A binder at this site has to cover two kinds of surface at once: a stretch of small, mostly nonpolar side chains, and a neighboring cluster of lysine, arginine, histidine and acidic residues. The target is a DUF697 domain-containing protein from Merismopedia glauca, and the binder is a 66-residue minibinder with two helices joined by a loop. All structures here are models, and every verdict on binding is a prediction drawn from scoring a modeled interface, with nothing measured.

Target sequence: MRIMSNNNYYELAEHLAEKFKETFESVNKYGIKKGVDEKGIDDFVEHCARLTIASAVVTSPISIAGVPVDIAHTIFQQIRVTLAVIYYKTGTYNPSFRGFLNIFAMSLGVEMGTTVAARAAHQLVIACMIKVLPQILGRTTVFRLIPIASVAVVGTANYLFIKGIGNTLKNINMGDELREVA

Starting binder: SERLEAALERLKAAYDDLASFQLEMMEKGKLFFNYSPEERRADNAYFDRYMRASQDYQREREREEQ

Folding the sequences together gives this model.
Amino acid sequence: MRIMSNNNYYELAEHLAEKFKETFESVNKYGIKKGVDEKGIDDFVEHCARLTIASAVVTSPISIAGVPVDIAHTIFQQIRVTLAVIYYKTGTYNPSFRGFLNIFAMSLGVEMGTTVAARAAHQLVIACMIKVLPQILGRTTVFRLIPIASVAVVGTANYLFIKGIGNTLKNINMGDELREVA
Amino acid sequence: SERLEAALERLKAAYDDLASFQLEMMEKGKLFFNYSPEERRADNAYFDRYMRASQDYQREREREEQ
């Protein structure tokens, strides 16, 4: 599918938003901290990126009608990488959801602005997903324009996307907002 | 076309091997950081074969598009 209708797009963002916050709350943040401490940030990001190649980890908690399984899994690894880099750069392994969401969006070139502070938590997640989902799809879609693309062919695109996110996050100035959370 | 098809089949085989290995690790309750040295070497070998097959496939696709 090349272009989604506005209704389908908003439904996708809403479904993703429901699972996104749930996933953030349940992901093993202490395990991420330990992984970074034991292997370093580069090996941790590499591991997450490699997991996006093979569908072997389809048991990702993000499973949403209308979202390709590999995209949902890639978003799960993106959450893990974002948490890992936040910990690596700031020492905070259990950041606030609002701080996390700002950094997650910034890694995709999306600014949440002052509306983050003014919105109810659920509406914040939906607003974020509406802005970030096109960036995720756009950065992985170039390999999906092939008419008969197998998961084996698109695995490299997902891998490179996660590697790129990890590199971008290492270069983001995470600022005083995350420092106050620590 | 035969070269491209062969490259795609090699890529699919490498993908299946990598995926099967990672699924086996998950069934044992293992993640990357729980891997033994032997398991880590195997993961690296499967990954390297997959990435090489992916690069080969991309080269063959580019050749056919010219």

Each variant is built on the best design so far, the incumbent, and compared with it.

The first variant makes two replacements in helix 2, D43E and S54A. The binder's D43 forms a salt bridge with target R50, and its S54 hydrogen-bonds to target T156. The pair is predicted to be deleterious. The model cannot place the variant with confidence, and with both changes present neither can be blamed individually.

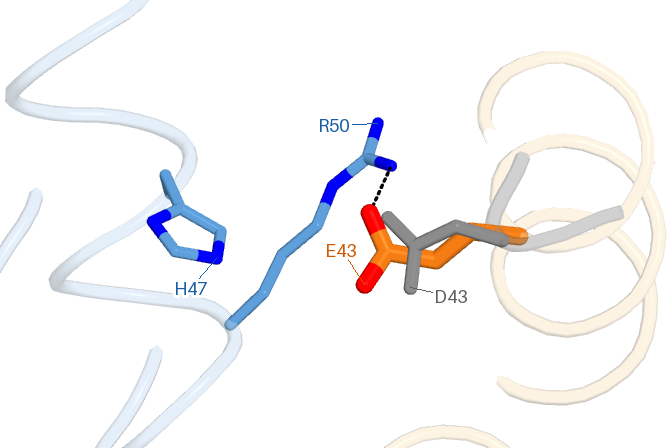
D43E near target H47 and R50, with the old side chain in gray, the new one in orange and target residues in blue. The close-ups each come from a single predicted structure, whose polar contacts are dashed; the description keeps to bonds found in a majority of the models.

Y50F removes a hydroxyl from helix 2. The binder's Y50 rests against target I53 and hydrogen-bonds to the backbone of A152 and T156, as well as to the T156 side chain. Predicted affinity falls, and no reliable pose emerges. Since the ring is retained, the hydroxyl's hydrogen bonds are the likely loss.

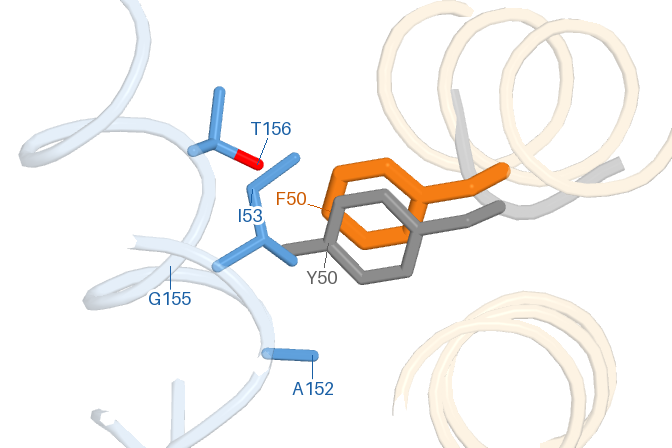
Y50F with target I53, A152, G155 and T156.

Y15F makes the same chemical change in helix 1, where the binder's Y15 lies against target I53, A54, V151 and A152. This variant is inferior by the score, and its placement is uncertain. The tyrosine shows no hydrogen bond to the target, so its contacts do not explain the result.

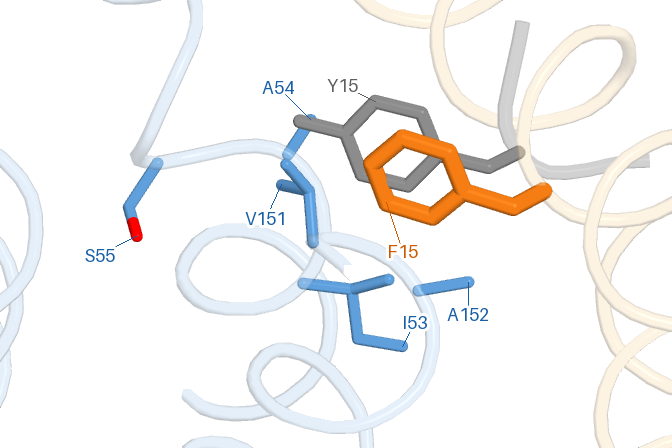
Y15F with target I53, A54, S55, V151 and A152.

Y15V puts a short, branched side chain in place of the ring touching those four target residues. It is predicted to diminish binding and gives no trustworthy pose. Valine may be too short to span the patch, though the phenylalanine result suggests that size is not the only requirement.

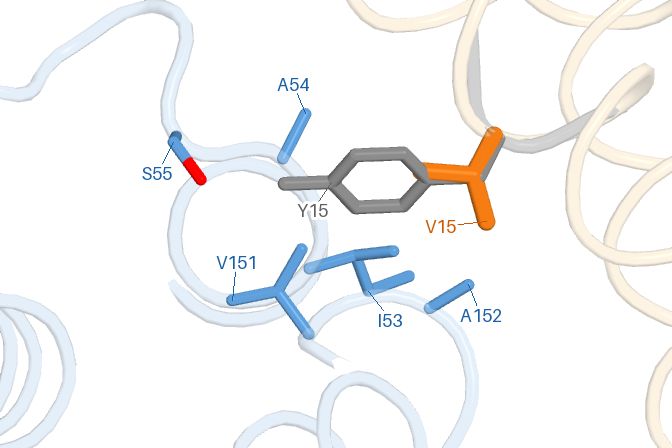
Y15V overlaid on the incumbent's pose, with target I53, A54, S55, V151 and A152.

S54A on its own removes the serine that hydrogen-bonds to target T156. The replacement is predicted to be harmful, and the binding mode is unresolved. Alanine suits a helix well, but that apparently does not make up for the missing hydroxyl. This change could therefore account for the earlier result with D43E.

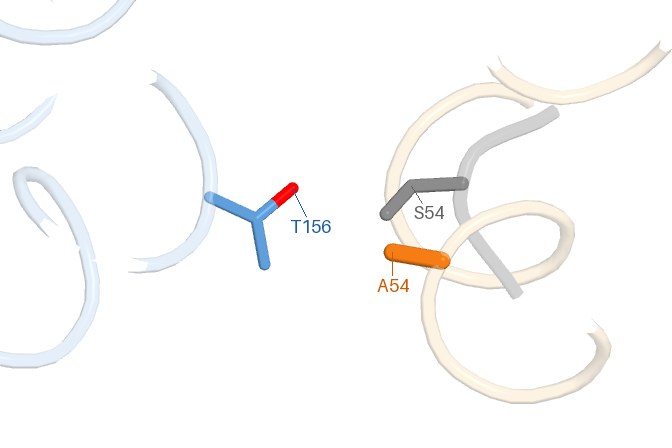
S54A with target T156.

F47Y and Y50W enlarge two aromatics in helix 2. The binder's F47 contacts target R50, I53 and Y159, while Y50 touches I53 and bonds to A152 and T156. Predicted affinity drops, with no dependable pose to inspect. Tryptophan cannot put a donor where the tyrosine hydroxyl sits, but the new hydroxyl at position 47 could also contribute.

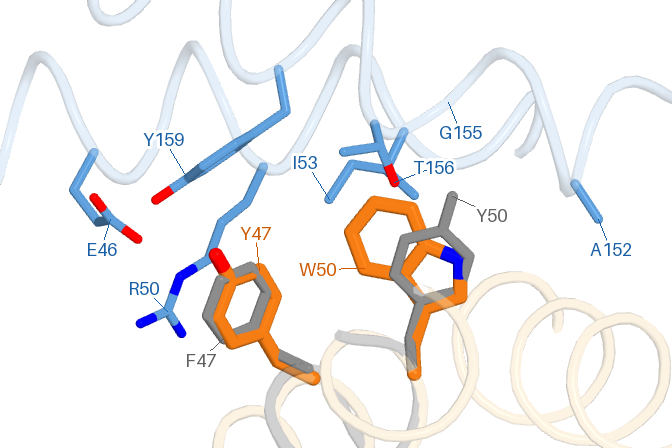
F47Y and Y50W overlaid on the incumbent's pose, with target E46, R50, I53, A152, G155, T156 and Y159.

F32M and Y50L exchange two rings for flexible, nonpolar side chains. The binder's loop residue F32 leans on target H47, and Y50 has the contacts just described. The combination is predicted to be deleterious, and the model settles on no clear arrangement. Leucine's lack of a hydroxyl is a plausible cause, although the methionine's effect cannot be separated out.

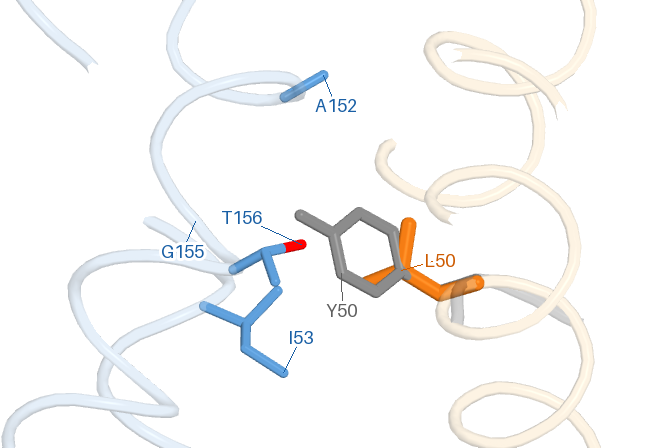
Y50L overlaid on the incumbent's pose, with target I53, A152, G155 and T156.

Y15H and Q22I both alter helix 1. Y15 covers target I53, A54, V151 and A152, whereas the binder's Q22 only grazes target R50, L51 and A54. This variant is superior by the score and becomes the incumbent. H15 stays against target I53, V151 and A152 and adds a hydrogen bond to the I53 backbone, while I22 meets target L51.

Elsewhere, binder A19 reaches target V57, and binder R40 forms a salt bridge with the target's D43. Binder F33 leaves target F44, and Y50 loses its bond to the T156 side chain. A ring that can satisfy a backbone polar group and a nonpolar residue facing leucine both make chemical sense, but the credit belongs to the pair.

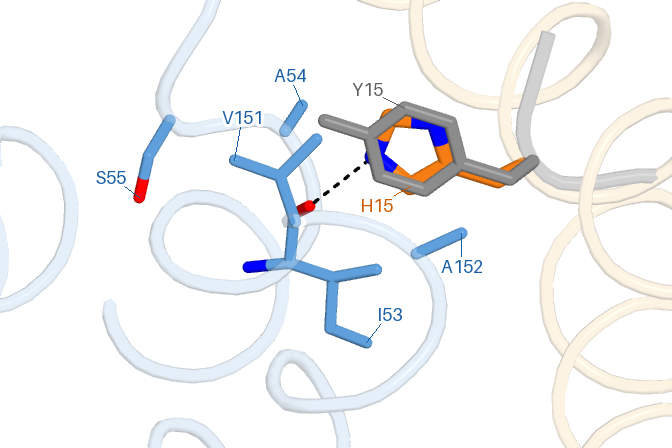
Y15H with target I53, A54, S55, V151 and A152.

On this new background, Y50I replaces a tyrosine that still touches target I53 and bonds to the backbone of A152 and T156. Predicted affinity falls sharply, and the variant cannot be placed reliably. Isoleucine offers neither the reach nor the hydroxyl that those bonds seem to require.

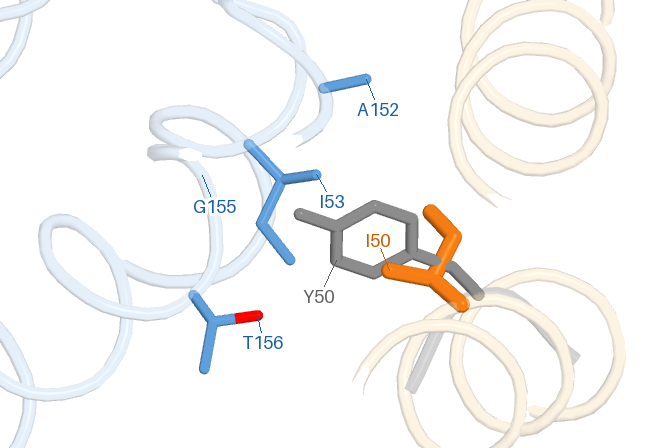
Y50I overlaid on the incumbent's pose, with target I53, A152, G155 and T156.

H15W enlarges the ring that bonds to the target's I53 backbone and contacts I53, V151 and A152. It is predicted to be very harmful, and no credible pose results. Tryptophan also has a ring NH, but its bulk and different geometry may keep it from making the same bond.

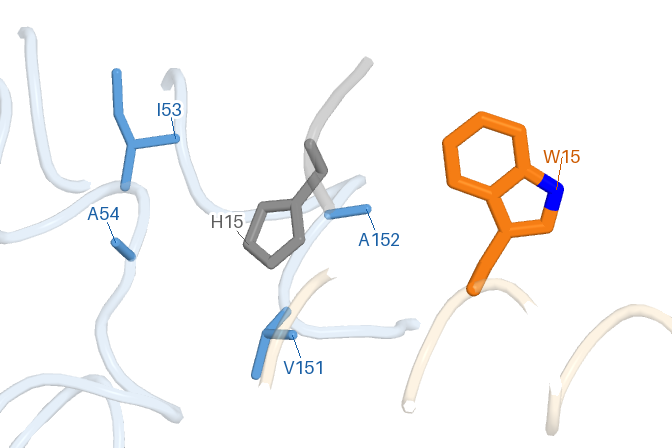
H15W overlaid on the incumbent's pose, with target I53, A54, V151 and A152.

Y50F is now tried in the presence of H15 and I22, with the tyrosine lying on target I53 and bonded to the A152 and T156 backbone. The variant is far inferior by the score, again without a convincing pose. The incumbent has no bond from Y50 to the T156 side chain, which points to the backbone bonds as the valuable ones.

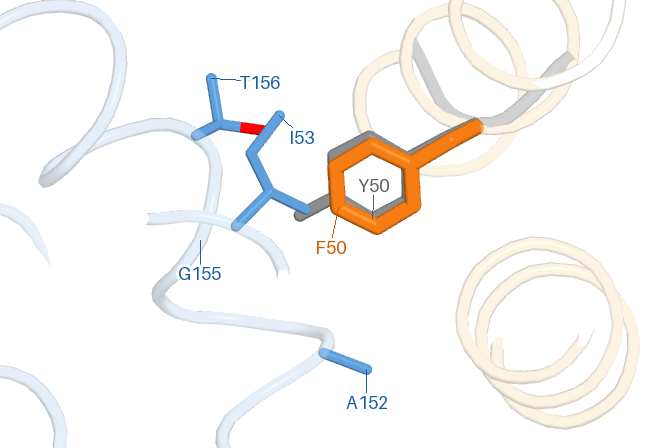
Y50F overlaid on the incumbent's pose, with target I53, A152, G155 and T156.

A19Y and Y57A add a ring to helix 1 and remove one from helix 2. Binder A19 touches target V57, and binder Y57 touches target V153. Together they are predicted to diminish binding greatly, and the docking is uncertain. Crowding at position 19, lost packing at 57, or both could be responsible.

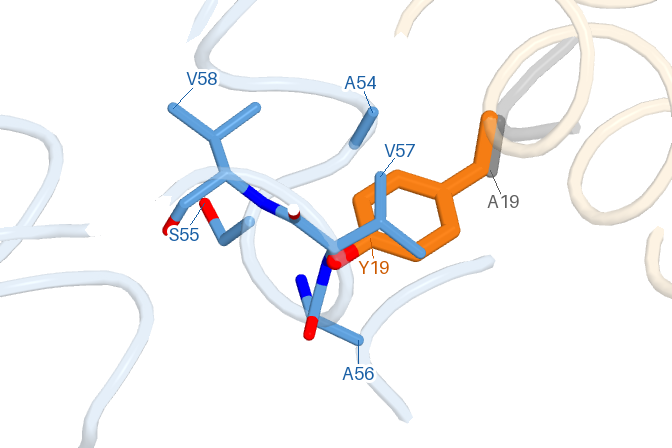
A19Y overlaid on the incumbent's pose, with target A54, S55, A56, V57 and V58.

D43E, this time alone, lengthens the binder's acid that pairs with target R50 by one methylene. Predicted affinity rises substantially, and the variant takes over as incumbent. Yet E43 makes only marginal contact with R50 in this model. Binder Y50 regains its bond to the target's T156 side chain, and binder A19 loses target V57.

These contacts do not readily explain so large a gain. Glutamate generally favors helices more than aspartate does, so it may steady helix 2. Its earlier appearance came with S54A and on a different background, which shows how a combined variant can conceal a useful replacement.

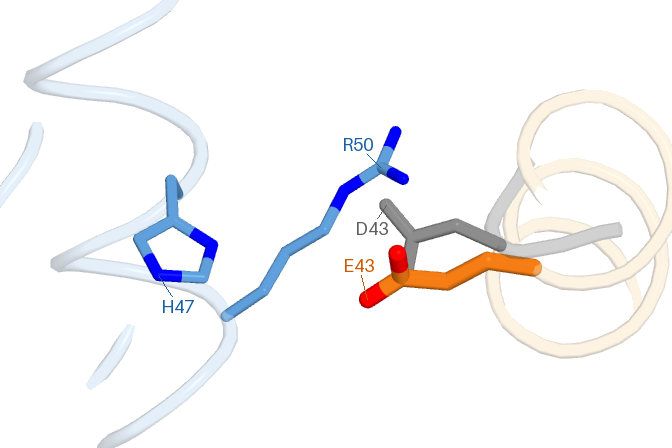
D43E with target H47 and R50.

L11Q introduces an amide in helix 1, where the binder's leucine sits against target A152 and V153. The replacement is predicted to be strongly deleterious and leaves the pose in doubt. Those two side chains offer no hydrogen-bond partner, so glutamine would probably give up its water for little return.

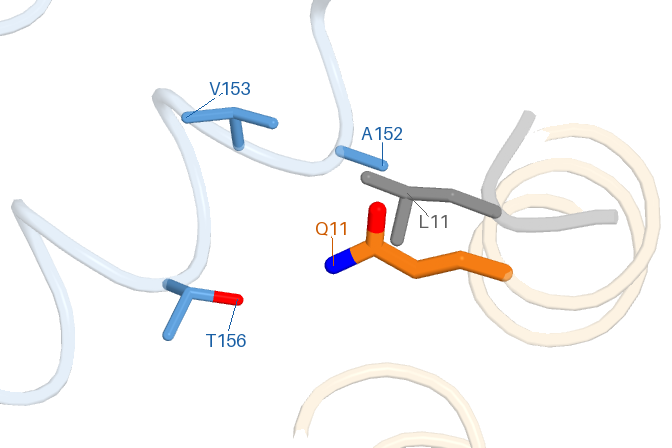
L11Q with target A152, V153 and T156.

Y50F is next applied to the E43 incumbent, whose tyrosine contacts target I53 and bonds to the A152 and T156 backbone and the T156 side chain. Predicted affinity drops steeply. This time there is a pose to examine: F50 lies against target I53 and T156 with none of those hydrogen bonds, and binder F33 loses target E38. The ring evidently fits, which strengthens the case that the hydroxyl is what matters.

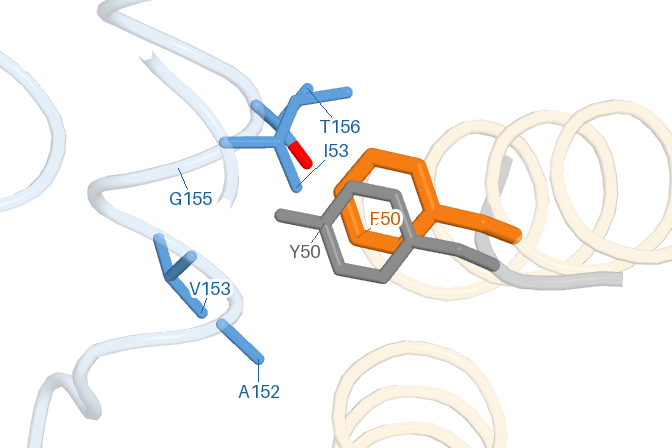
Y50F with target I53, A152, V153, G155 and T156.

F33Y adds a hydroxyl to the binder's loop, where F33 rests on target E38 and K39. It is predicted to boost binding and is carried forward. Y33 keeps both contacts, extends to target K34 and G35, and makes a hydrogen bond to K39 that involves backbone. Tyrosine probably suits this charged edge because it can cover the aliphatic parts of long side chains while presenting a polar tip.

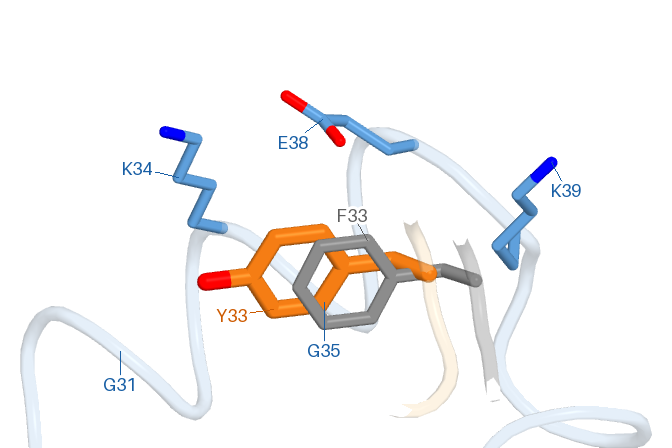
F33Y with target G31, K34, G35, E38 and K39.

F32D and Y33D turn both loop aromatics into acids. In the incumbent, F32 contacts target K39, D43, F44 and H47, and Y33 spans target K34, G35, E38 and K39. The change is predicted to be roughly neutral, so the incumbent stays. D32 forms a salt bridge with target R80, and D33 retains contact only with K39.

Binder I22 also picks up target L51, and the backbone of binder L31 bonds to target H47. Against that, binder L23 loses target V57, and binder R40 comes close to the like-charged target R50. The new interactions seem roughly to offset the lost aromatic packing.

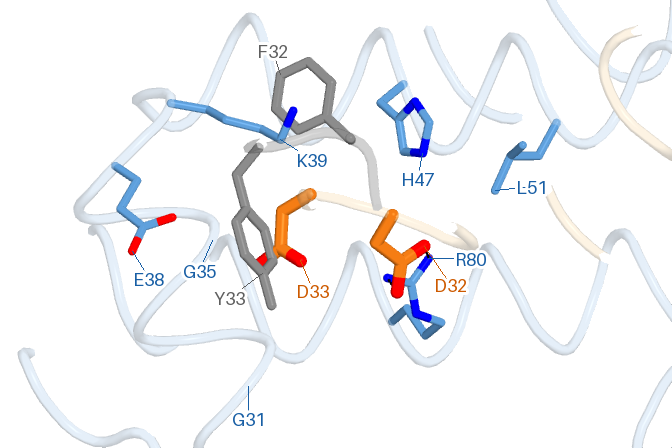
F32D and Y33D with target G31, G35, E38, K39, H47, L51 and R80.

H15F and I22F place two phenylalanines in helix 1. H15 bonds to the target's I53 backbone and touches I53 and A152, while I22 now sits on target A54. This variant is markedly inferior by the score. F15 contacts target I53, V57, V151 and A152 but makes no hydrogen bond, and F22 stays on A54. Binder A19 loses target A54, and binder Y33 loses target G35. Wider nonpolar contact may be a poor trade for the histidine's bond, though the bulk of F22 could share the blame.

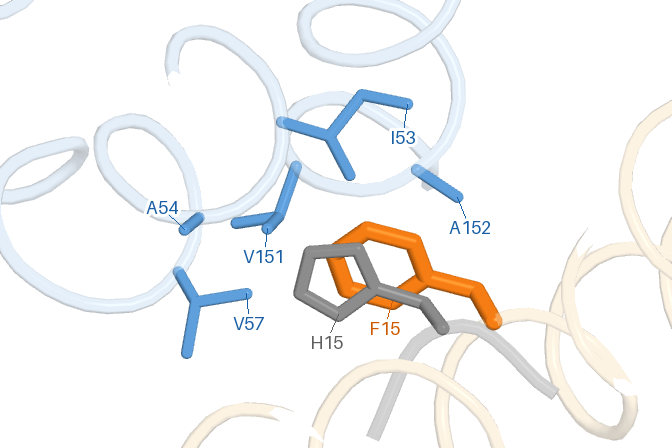
H15F with target I53, A54, V57, V151 and A152.

The best design overall carries Y15H, Q22I, F33Y and D43E. It is far superior to the start by the score, and its interface is modeled with confidence.

Final binder: SERLEAALERLKAAHDDLASFILEMMEKGKLFYNYSPEERRAENAYFDRYMRASQDYQREREREEQ

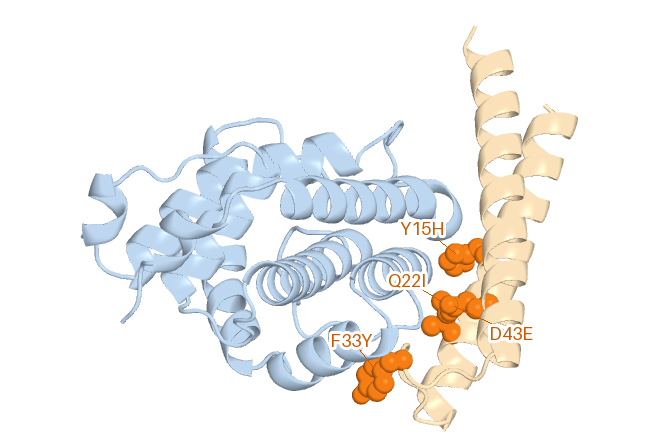
The final complex, with the target in pale blue, the binder in pale orange and side chains that differ from the start as orange spheres.

For this target, the predictions favor nonpolar packing with a few precisely placed hydrogen bonds around target I53, A152 and T156. The best-supported requirement is tyrosine at binder position 50, where its hydroxyl can reach the target backbone. Serine is preferred at 54 to bond with target T156, and leucine at 11 to cover target A152 and V153. Position 15 appears to want a compact polar ring, with histidine bonding to the target's I53 backbone, although its gain comes together with isoleucine at 22. Binder F47, A19 and Y57 add packing on target Y159, V57 and V153 respectively, but their replacements are never tested alone.

On the charged side, the predictions favor glutamate at binder position 43, which does form a salt bridge with target R50 in the final model, and tyrosine over phenylalanine at 33. The loop is comparatively tolerant, since two aspartates at 32 and 33 do about as well as the aromatics. The changes to avoid, by these predictions, are removing the hydroxyl at 50 or 54, putting an amide at 11, and filling position 15 with phenylalanine, valine or tryptophan.